Tuning a minibinder against RuvC

Target, the Holliday junction resolvase RuvC: MRILGVRAAPKEASFVVFCTEKQELVCVDIIKIPLILETPEKLKFIRNNILDILREYSVAKACIRITESNSQNLNIDRLYIEGVIQEALSSSNVSSYANSRQKTICSKLGITSKEFKSIIAGEMAFKNIDTSEYDANTNEAILASLSMEDF

Starting design, a 92-residue minibinder: AWEEYEALVREAGAGSLSAAPRVTAPPEPLTLASLERLEERYGDLVPYIFRRARRRLDRGVELILVPVETDDPRRPFAPYQIFDGRRPIPLV

Modelled complex:
């Protein structure tokens, strides 16, 4: 099956598609939002791209790495993008999806918060994935996708 | 053929721009060479779409290039729409 992991930022969404049969990332990319778009069109752009990705890879499960509710630096644009990604998932044919905070991802993967931070910084590999190749947002999307695998 | 893509282009552009795009020339199969020319001209504006199209072409997926024009002067950066079957690869 293919599993989508996505981590929103104020002006982009980092995502990966993990294939459980191959045990590899079959897509790693960033949806960069054109700077000229206003909020309604920005949301439509992200929604349409997420739906297109879900179809292209026949994604079965998805995980959104969401903003921590107790964050001291909440970003409104990131929250809007997280919201539209959630709506896209609910409007799709994915069989299950989750909105996950760091603690939930760590629990499902059997890693500590310190390990999580080392992995997203590219300082520690995880399950034969060389995290030094990717930025922190992409590494969070990787861990989010892996957290949806049953074992 | 052409009339079907006029409807599909209208659907794809609805709500994204203030004016619906119009088909300006016959739709044609997208080739790697034509994709590269589009990427050279427009890749800095919408780089994500070209990576998505390239991956599909590399896998042997047939894509259709539809030249379009819009009356919206705020969004002149996409004089085309790329289709995978009846569904657009999102541009805006």
């Amino acid at each position: 099956m293919r599993i989508l992991g996505v981590r929103a930022a104020p002006k982009e969404a980092s995502f990966v598609v993990f294939c459980t049969e191959k045990q590899e990332l079959v897509c790693v990319d960033i949806i960069k939002i054109p700077l000229i778009l206003e909020t309604p069109e920005k949301l439509k752009f992200i929604r349409n791209n997420i739906l297109d990705i879900l179809r292209e890879y026949s994604v079965a499960k998805a995980c959104i790495r969401i903003t921590e509710s107790n964050s001291q630096n909440l970003n409104i644009d990131r929250l809007y993008i997280e919201g539209v990604i959630q709506e896209a998932l609910s409007s799709s044919n994915v069989s299950s999806y989750a909105n996950s905070r760091q603690k939930t991802i760590c629990s499902k993967l059997g890693i500590t918060s310190k390990e999580f931070k080392s992995i997203i910084a590219g300082e520690m590999a995880f399950k034969n994935i060389d995290t030094s190749e990717y930025d922190a947002n992409t590494n969070e999307a990787i861990l989010a996708s892996l957290s949806m695998e049953d074992f | 053929a052409w009339e079907e893509y006029e409807a599909l282009v209208r659907e794809a552009g609805a709500g994204s721009l203030s004016a619906a795009p119009r088909v300006t020339a016959p739709p044609e199969p997208l080739t790697l060479a034509s994709l590269e020319r589009l990427e050279e001209r427009y890749g800095d504006l919408v780089p994500y779409i070209f990576r998505r199209a390239r991956r599909r072409l590399d896998r042997g997926v047939e894509l259709i290039l539809v030249p379009v024009e819009t009356d919206d002067p705020r969004r002149p950066f996409a004089p085309y729409q790329i289709f995978d079957g009846r569904r657009p690869i999102p541009l805006v």

The site on RuvC spans a helical face from Glu41 to Tyr57, strand residues including Phe15, Asp29 and Ile30, and a greasy loop bearing Pro34, Ile36 and Leu37. The binder meets it with its third helix and several loops. Every structure and binding outcome here is computed rather than measured.

Each trial mutates the reference, the best design so far, which is initially the starting design.

Problem: In trial 1, what does P90A do near the binder's C-terminus?

Solution: The variant is predicted to bind far worse. In the reference, loop residue Pro90 rests against the target's Asn48, Asn49 and Asp52; with alanine, the model finds no reliable docking. Proline's ring probably supplies both a packing surface and a stiff backbone, and a methyl group replaces neither.

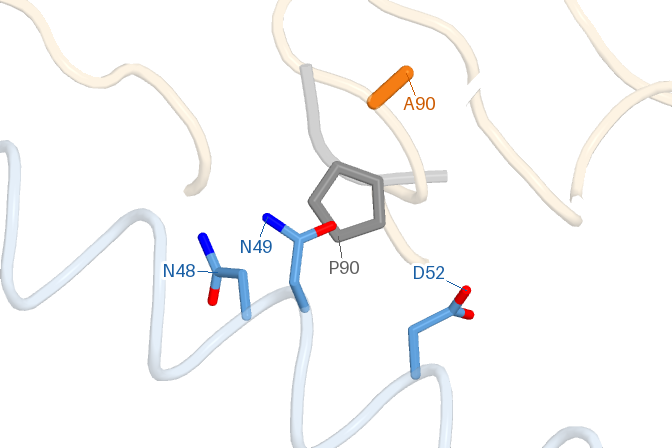
P90A beside the target's Asn48, Asn49 and Asp52, with the old side chain gray, the new one orange and target residues blue. These views use one predicted model apiece and draw its polar contacts as dashes; some don't hold up in repeat predictions, and the text doesn't count them.

Problem: Trial 2 places aromatic rings in the binder's loops with R74Y+L91F. How does it fare?

Solution: Predicted affinity falls. Arg74 only grazes the target's Ile36, as Leu91 does its Phe45, and the variant has no dependable placement. Those light contacts do not explain the loss, and neither mutation can be singled out.

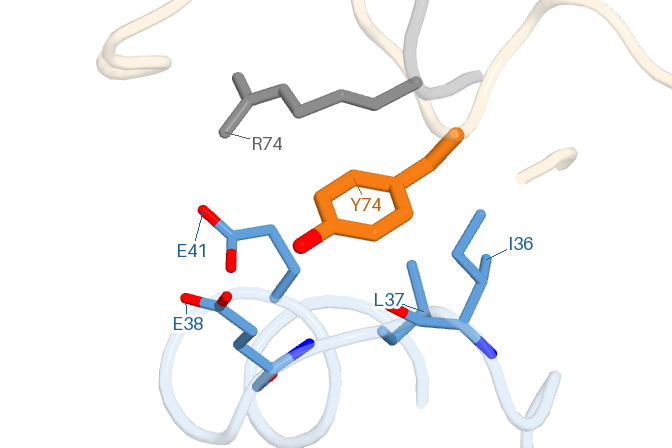
R74Y overlaid on the reference pose, near the target's Ile36, Leu37, Glu38 and Glu41.

Problem: What follows from the loop mutation S16E in trial 3?

Solution: By the model, this variant is less likely to bind. Ser16 brushes the target's Lys44, so glutamate might seem a natural partner, but no convincing complex forms. The longer, acidic side chain may be poorly placed so near the target's Glu41.

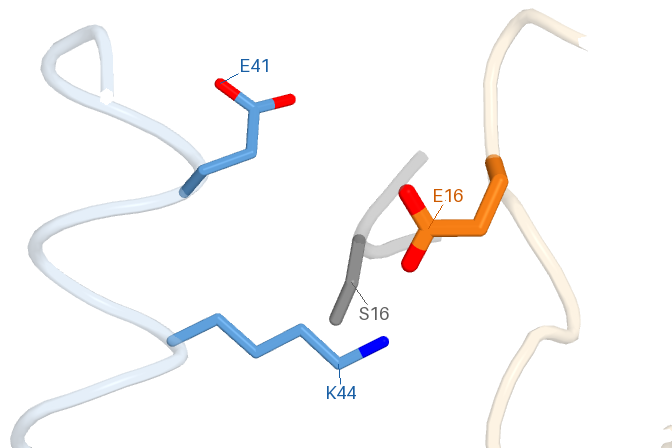
S16E overlaid on the reference pose, with the target's Glu41 and Lys44.

Problem: Trial 4 exchanges a loop charge for a ring, R75F. What happens?

Solution: The design is predicted to bind better, and R75F enters the reference. Arg75 has no lasting contact, whereas Phe75 lies against the target's Ile36 and Leu37, plausibly shielding these hydrophobic residues from water. The binder's Arg74 also settles on Ile36, and its Arg52 gains a hydrogen bond to the target's Asn49. Its Tyr48 shifts from the target's Phe15, Asp29 and Ile31 toward Phe45.

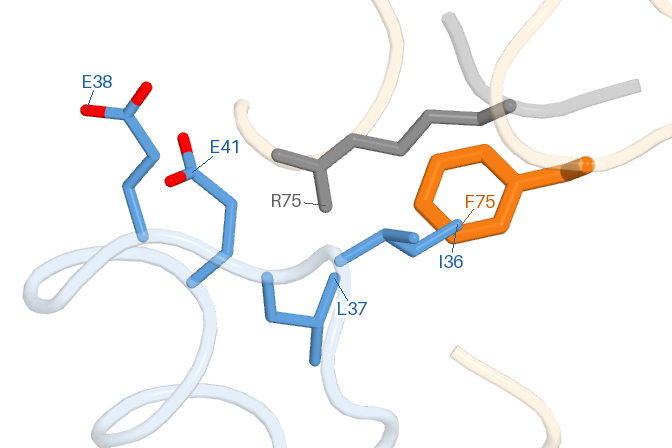
R75F with the target's Ile36, Leu37, Glu38 and Glu41.

Problem: How does I89M, in the binder's C-terminal loop, perform in trial 5?

Solution: It is predicted to bind worse. Ile89 lightly touches the target's Asp52, while the more flexible methionine holds no steady contact. Salt bridges appear from the binder's Arg52 and Arg74 to the target's Glu56 and Glu41, respectively, but Phe75 leaves the target's Ile36. The added charge pairs apparently do not make up for the lost packing.

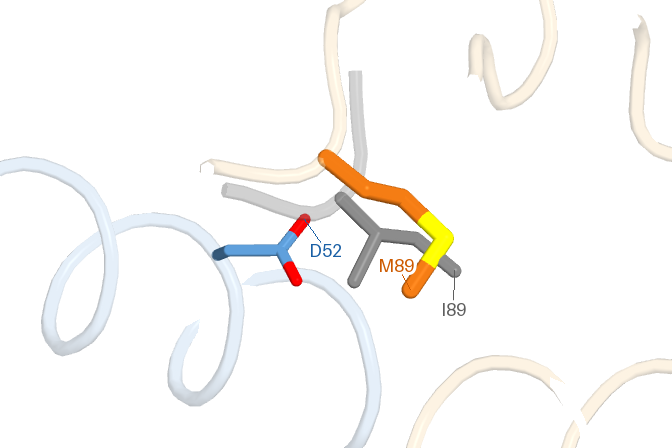
I89M beside the target's Asp52.

Problem: Trial 6 makes Y48E in the binder's third helix. What is the result?

Solution: Predicted affinity falls steeply. The binder's Tyr48 leans on the target's Phe45 in the reference, and with glutamate the complex cannot be modelled with confidence. The likely cost is twofold: an aromatic surface disappears, and a negative charge arrives near hydrophobic residues and the target's Asp29.

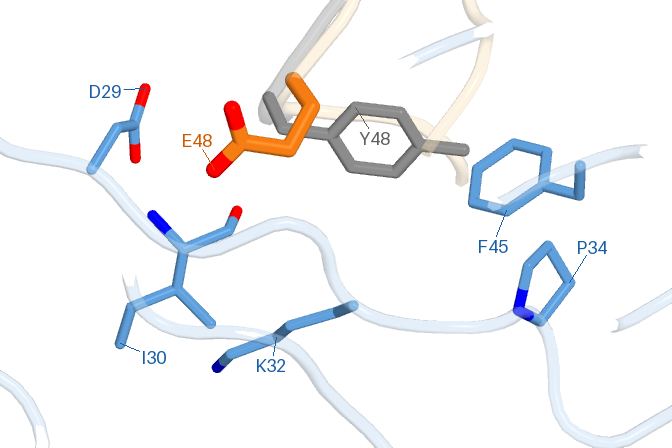
Y48E overlaid on the reference pose, among the target's Asp29, Ile30, Lys32, Pro34 and Phe45.

Problem: Trial 7 combines a second-helix mutation with a loop reversion, L32P+F75R. Where does that lead?

Solution: The model rates it less likely to bind. The binder's position 32 makes no steady contact as leucine or proline, while restoring Arg75 gives up the packing on the target's Ile36 and Leu37. The binder's Ala14 and Ser16 also lose hydrogen bonds to the target's Lys44, though new contacts form with Pro34, Asp29 and Glu56. Losing Phe75 fits trial 4, but proline may disturb its helix too, so the blame cannot be divided.

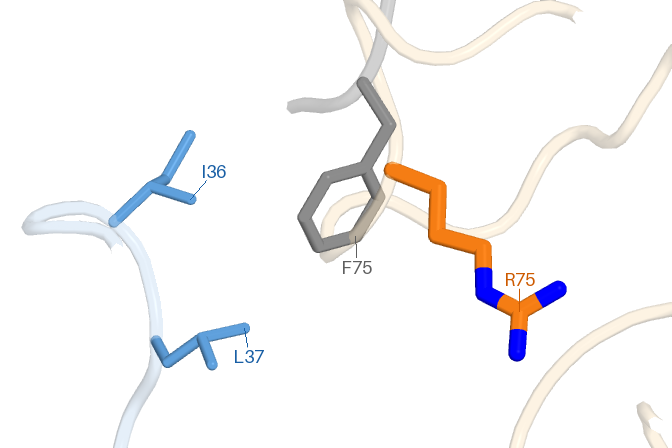
F75R with the target's Ile36 and Leu37.

Problem: What does the loop mutation R74L bring in trial 8?

Solution: The variant is predicted to bind much worse. Arg74 packs against the target's Ile36, which leucine might be expected to do as well, yet no trustworthy docking emerges. Arginine's reach or charge may matter, given its pairing with the target's Glu41 in trial 5.

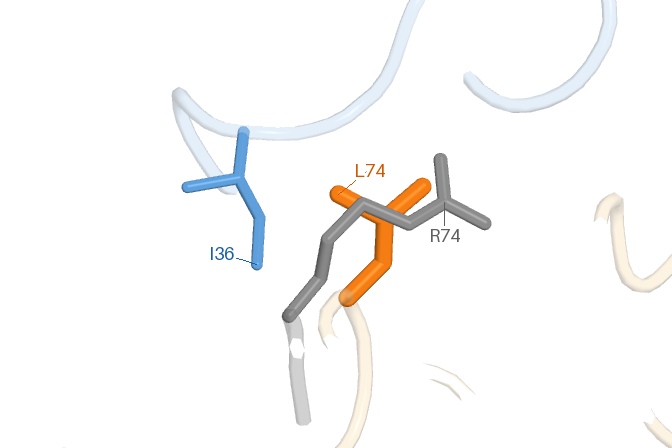
R74L overlaid on the reference pose, beside the target's Ile36.

Problem: Trial 9 gives a loop glycine a side chain, G15H. How does binding respond?

Solution: Predicted affinity drops. The binder's Gly15 only skims the target's Glu41 and Lys44. His15 forms a backbone hydrogen bond to Lys44, but neighbouring Ala14 loses its own. The binder's Tyr48 moves from the target's Phe45 back toward the strands, and Phe75 slips off Ile36. This loop may need glycine's small size or backbone freedom.

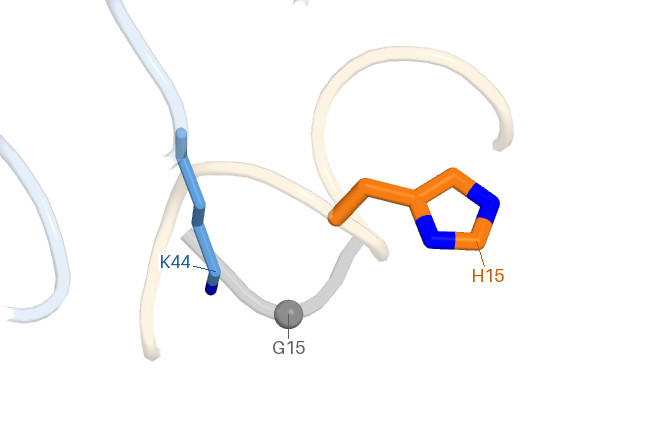
G15H near the target's Lys44, with the old binder overlaid on the new pose.

Problem: In trial 10, what comes of E11A+G15D, in the first helix and the loop after it?

Solution: This pair is predicted to bind worse. The binder's position 11 has no steady contact before or after. Asp15 hydrogen-bonds through its backbone to the target's Lys44, and Arg74 pairs with the target's Glu41, but Ser16 loses its bond to Lys44. A preference for glycine would fit both this and trial 9, although E11A may contribute.

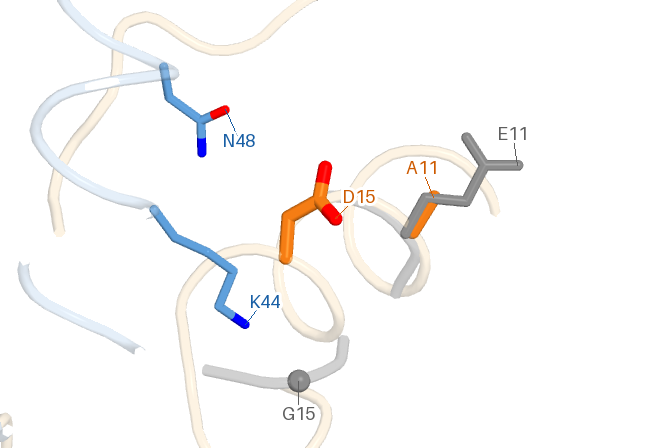
G15D and E11A with the target's Lys44 and Asn48, the old binder overlaid on the new pose.

Problem: Trial 11 shortens a third-helix side chain with R52V. What is the effect?

Solution: Predicted affinity rises sharply, and R52V is carried forward. The binder's Arg52 makes a hydrogen bond to the target's Asn49 and a salt bridge to its Asp52, whereas valine merely brushes Asp52. Elsewhere, the binder's Ser16, Val46 and Pro47 gain packing on the target's Lys44, Pro34 and Lys32, respectively. Tyr48 leaves the target's Phe45, and Arg74 and Phe75 leave its Ile36. A compact side chain may let the binder seat better overall, which suggests that a salt bridge need not repay the room it takes.

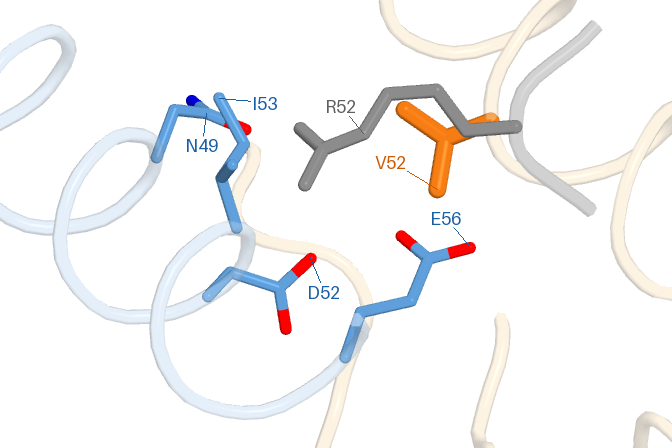
R52V facing the target's Asn49, Asp52, Ile53 and Glu56.

Problem: How does the loop mutation P90S turn out in trial 12?

Solution: By the model, it is far less likely to bind. Pro90 still sits on the target's Asn48, Asn49 and Asp52, and serine leaves the docking unresolved. Although its hydroxyl could suit these polar neighbours, serine fares as alanine does, pointing again to proline's shape and rigidity.

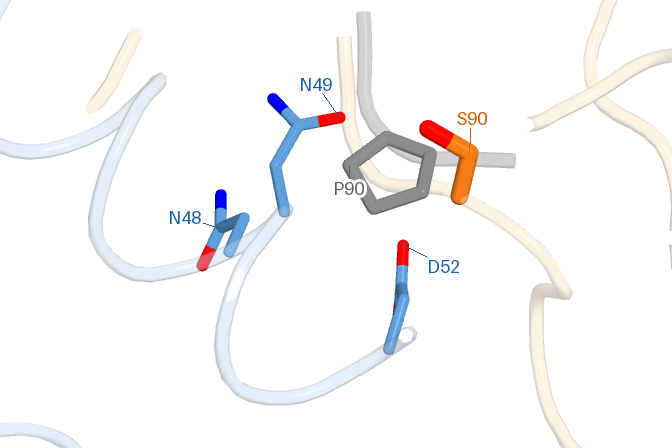
P90S beside the target's Asn48, Asn49 and Asp52.

Problem: Trial 13 puts tryptophan in the third helix and in a loop, R55W+F77W. What happens?

Solution: The variant is predicted to bind far worse. The binder's Arg55 forms salt bridges with the target's Asp29 and Glu56 and a hydrogen bond to Tyr57, while Phe77 covers the target's Pro34, Ile36 and Leu37. The double mutant has no credible pose. Lost charge pairing, crowding by the larger rings, or both could be responsible.

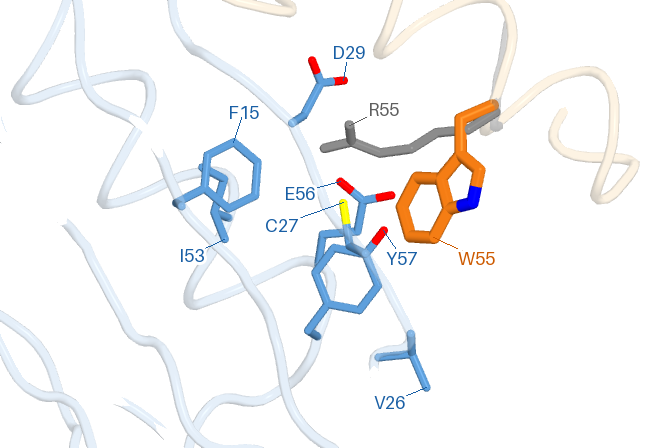
R55W overlaid on the reference pose, near the target's Cys27, Asp29, Glu56 and Tyr57.

Problem: What do the loop mutations S16A+L91E do in trial 14?

Solution: Predicted affinity falls a long way. Ser16 both packs and hydrogen-bonds with the target's Lys44, and Leu91 grazes its Phe45; the variant cannot be placed reliably. Alanine removes a hydroxyl and glutamate brings charge near an aromatic ring. Either could hurt, and this trial does not separate them.

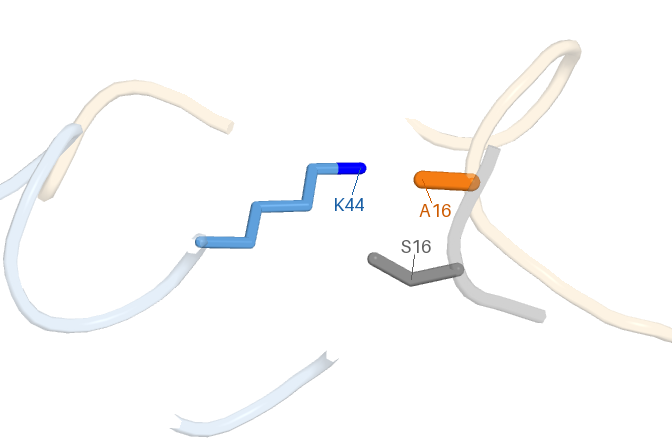
S16A overlaid on the reference pose, beside the target's Lys44.

Problem: Trial 15 replaces a third-helix arginine and a loop arginine, R51H+R87Q. How does it compare?

Solution: It is predicted to bind better, and both mutations join the reference. His51 keeps Arg51's packing on the target's Asp29, trades the salt bridge for a hydrogen bond and gives up a bond to the Ile30 backbone. Arg87 lies against the target's like-charged Arg55, which neutral Gln87 only brushes. The binder's Ala14 loses its bond to the target's Lys44, and its own Arg55 loses the bridge to Glu56. Relieved repulsion is a plausible reason for the gain, but neither mutation is tested alone.

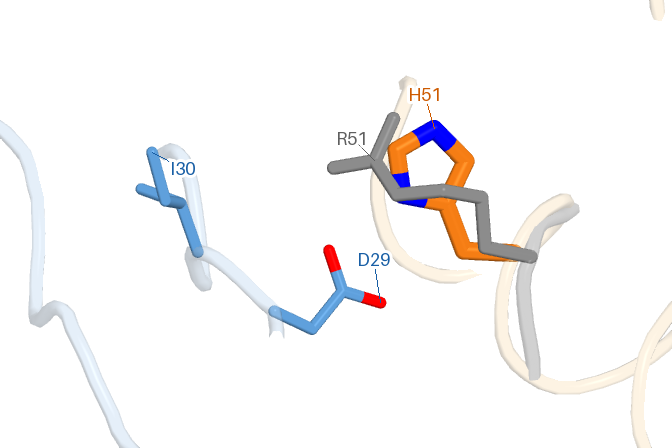
R51H with the target's Asp29 and Ile30.

Problem: In trial 16, what does the loop mutation R74Y do by itself?

Solution: The model makes it much less likely to bind. Arg74 now packs on the target's Glu41 and forms a salt bridge with it; tyrosine yields no dependable complex. Like leucine, it lacks a positive charge, which supports the inference that this position needs a long, basic side chain.

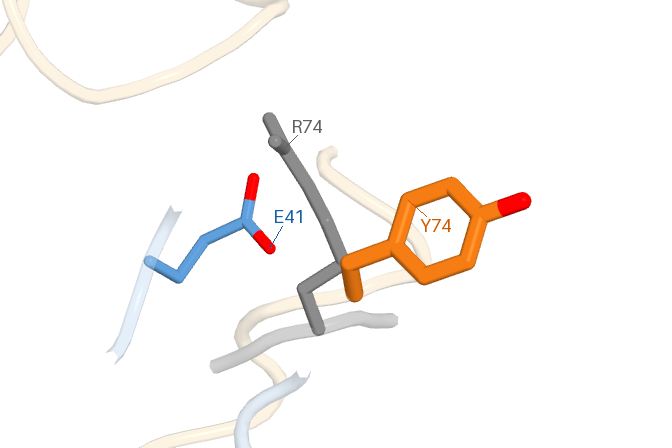
R74Y overlaid on the reference pose, beside the target's Glu41.

Problem: Trial 17 makes L45N in the binder's second helix. What follows?

Solution: The design is predicted to bind far worse. Leu45 has only a glancing contact with the target's Pro34, too little to explain why the asparagine variant finds no settled pose. Leucine may support the binder's own fold.

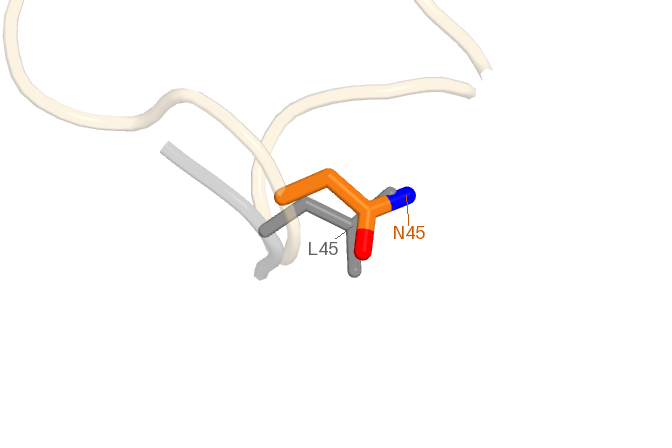
L45N overlaid on the reference pose, with no target residue close enough to be drawn.

The best design overall comes from trial 15 and carries R51H+R52V+R75F+R87Q. It is predicted to bind far better than the starting design, with a confidently modelled interface.

Final design: AWEEYEALVREAGAGSLSAAPRVTAPPEPLTLASLERLEERYGDLVPYIFHVARRRLDRGVELILVPVETDDPRFPFAPYQIFDGRQPIPLV

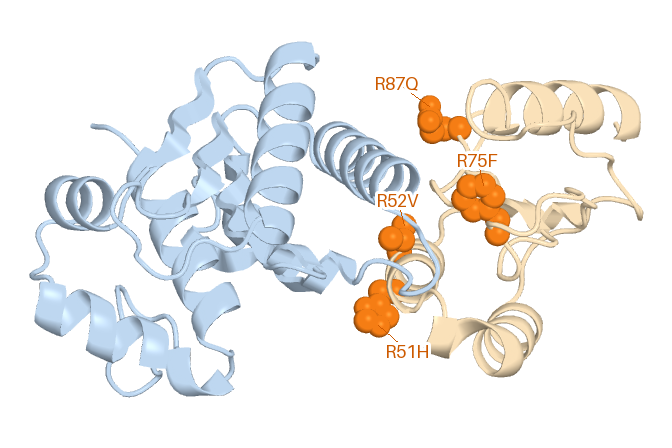
The final complex, with the target pale blue, the binder pale orange and side chains that differ from the start as orange spheres.

The predictions favor hydrophobic cover for RuvC's Pro34, Ile36 and Leu37, supplied by the binder's Phe75, Pro76 and Phe77. They favor aromatic Tyr48 against the target's Phe15, Asp29, Ile30, Ile31 and Asn49, with the binder's Val46 and Ile49 on Phe45, and rigid Pro90 on the target's Asn48, Asn49 and Asp52. The binder's small Gly15 and Ser16 provide hydrogen bonds to the target's Lys44.

Positive charge is favored selectively. The binder's Arg74 meets the target's Glu41, its Arg55 meets Asp29 alongside His51, its Arg56 meets Asp52 and Glu56, and its Arg59 meets Glu56. Compact valine is preferred to arginine at binder position 52, and a neutral residue probably suits position 87, opposite the target's Arg55. The models argue against acid at binder positions 16 and 48, side chains at 15, and replacing Pro90 or Arg74. They also advise caution with residues such as Leu45, which can matter despite little contact with the target.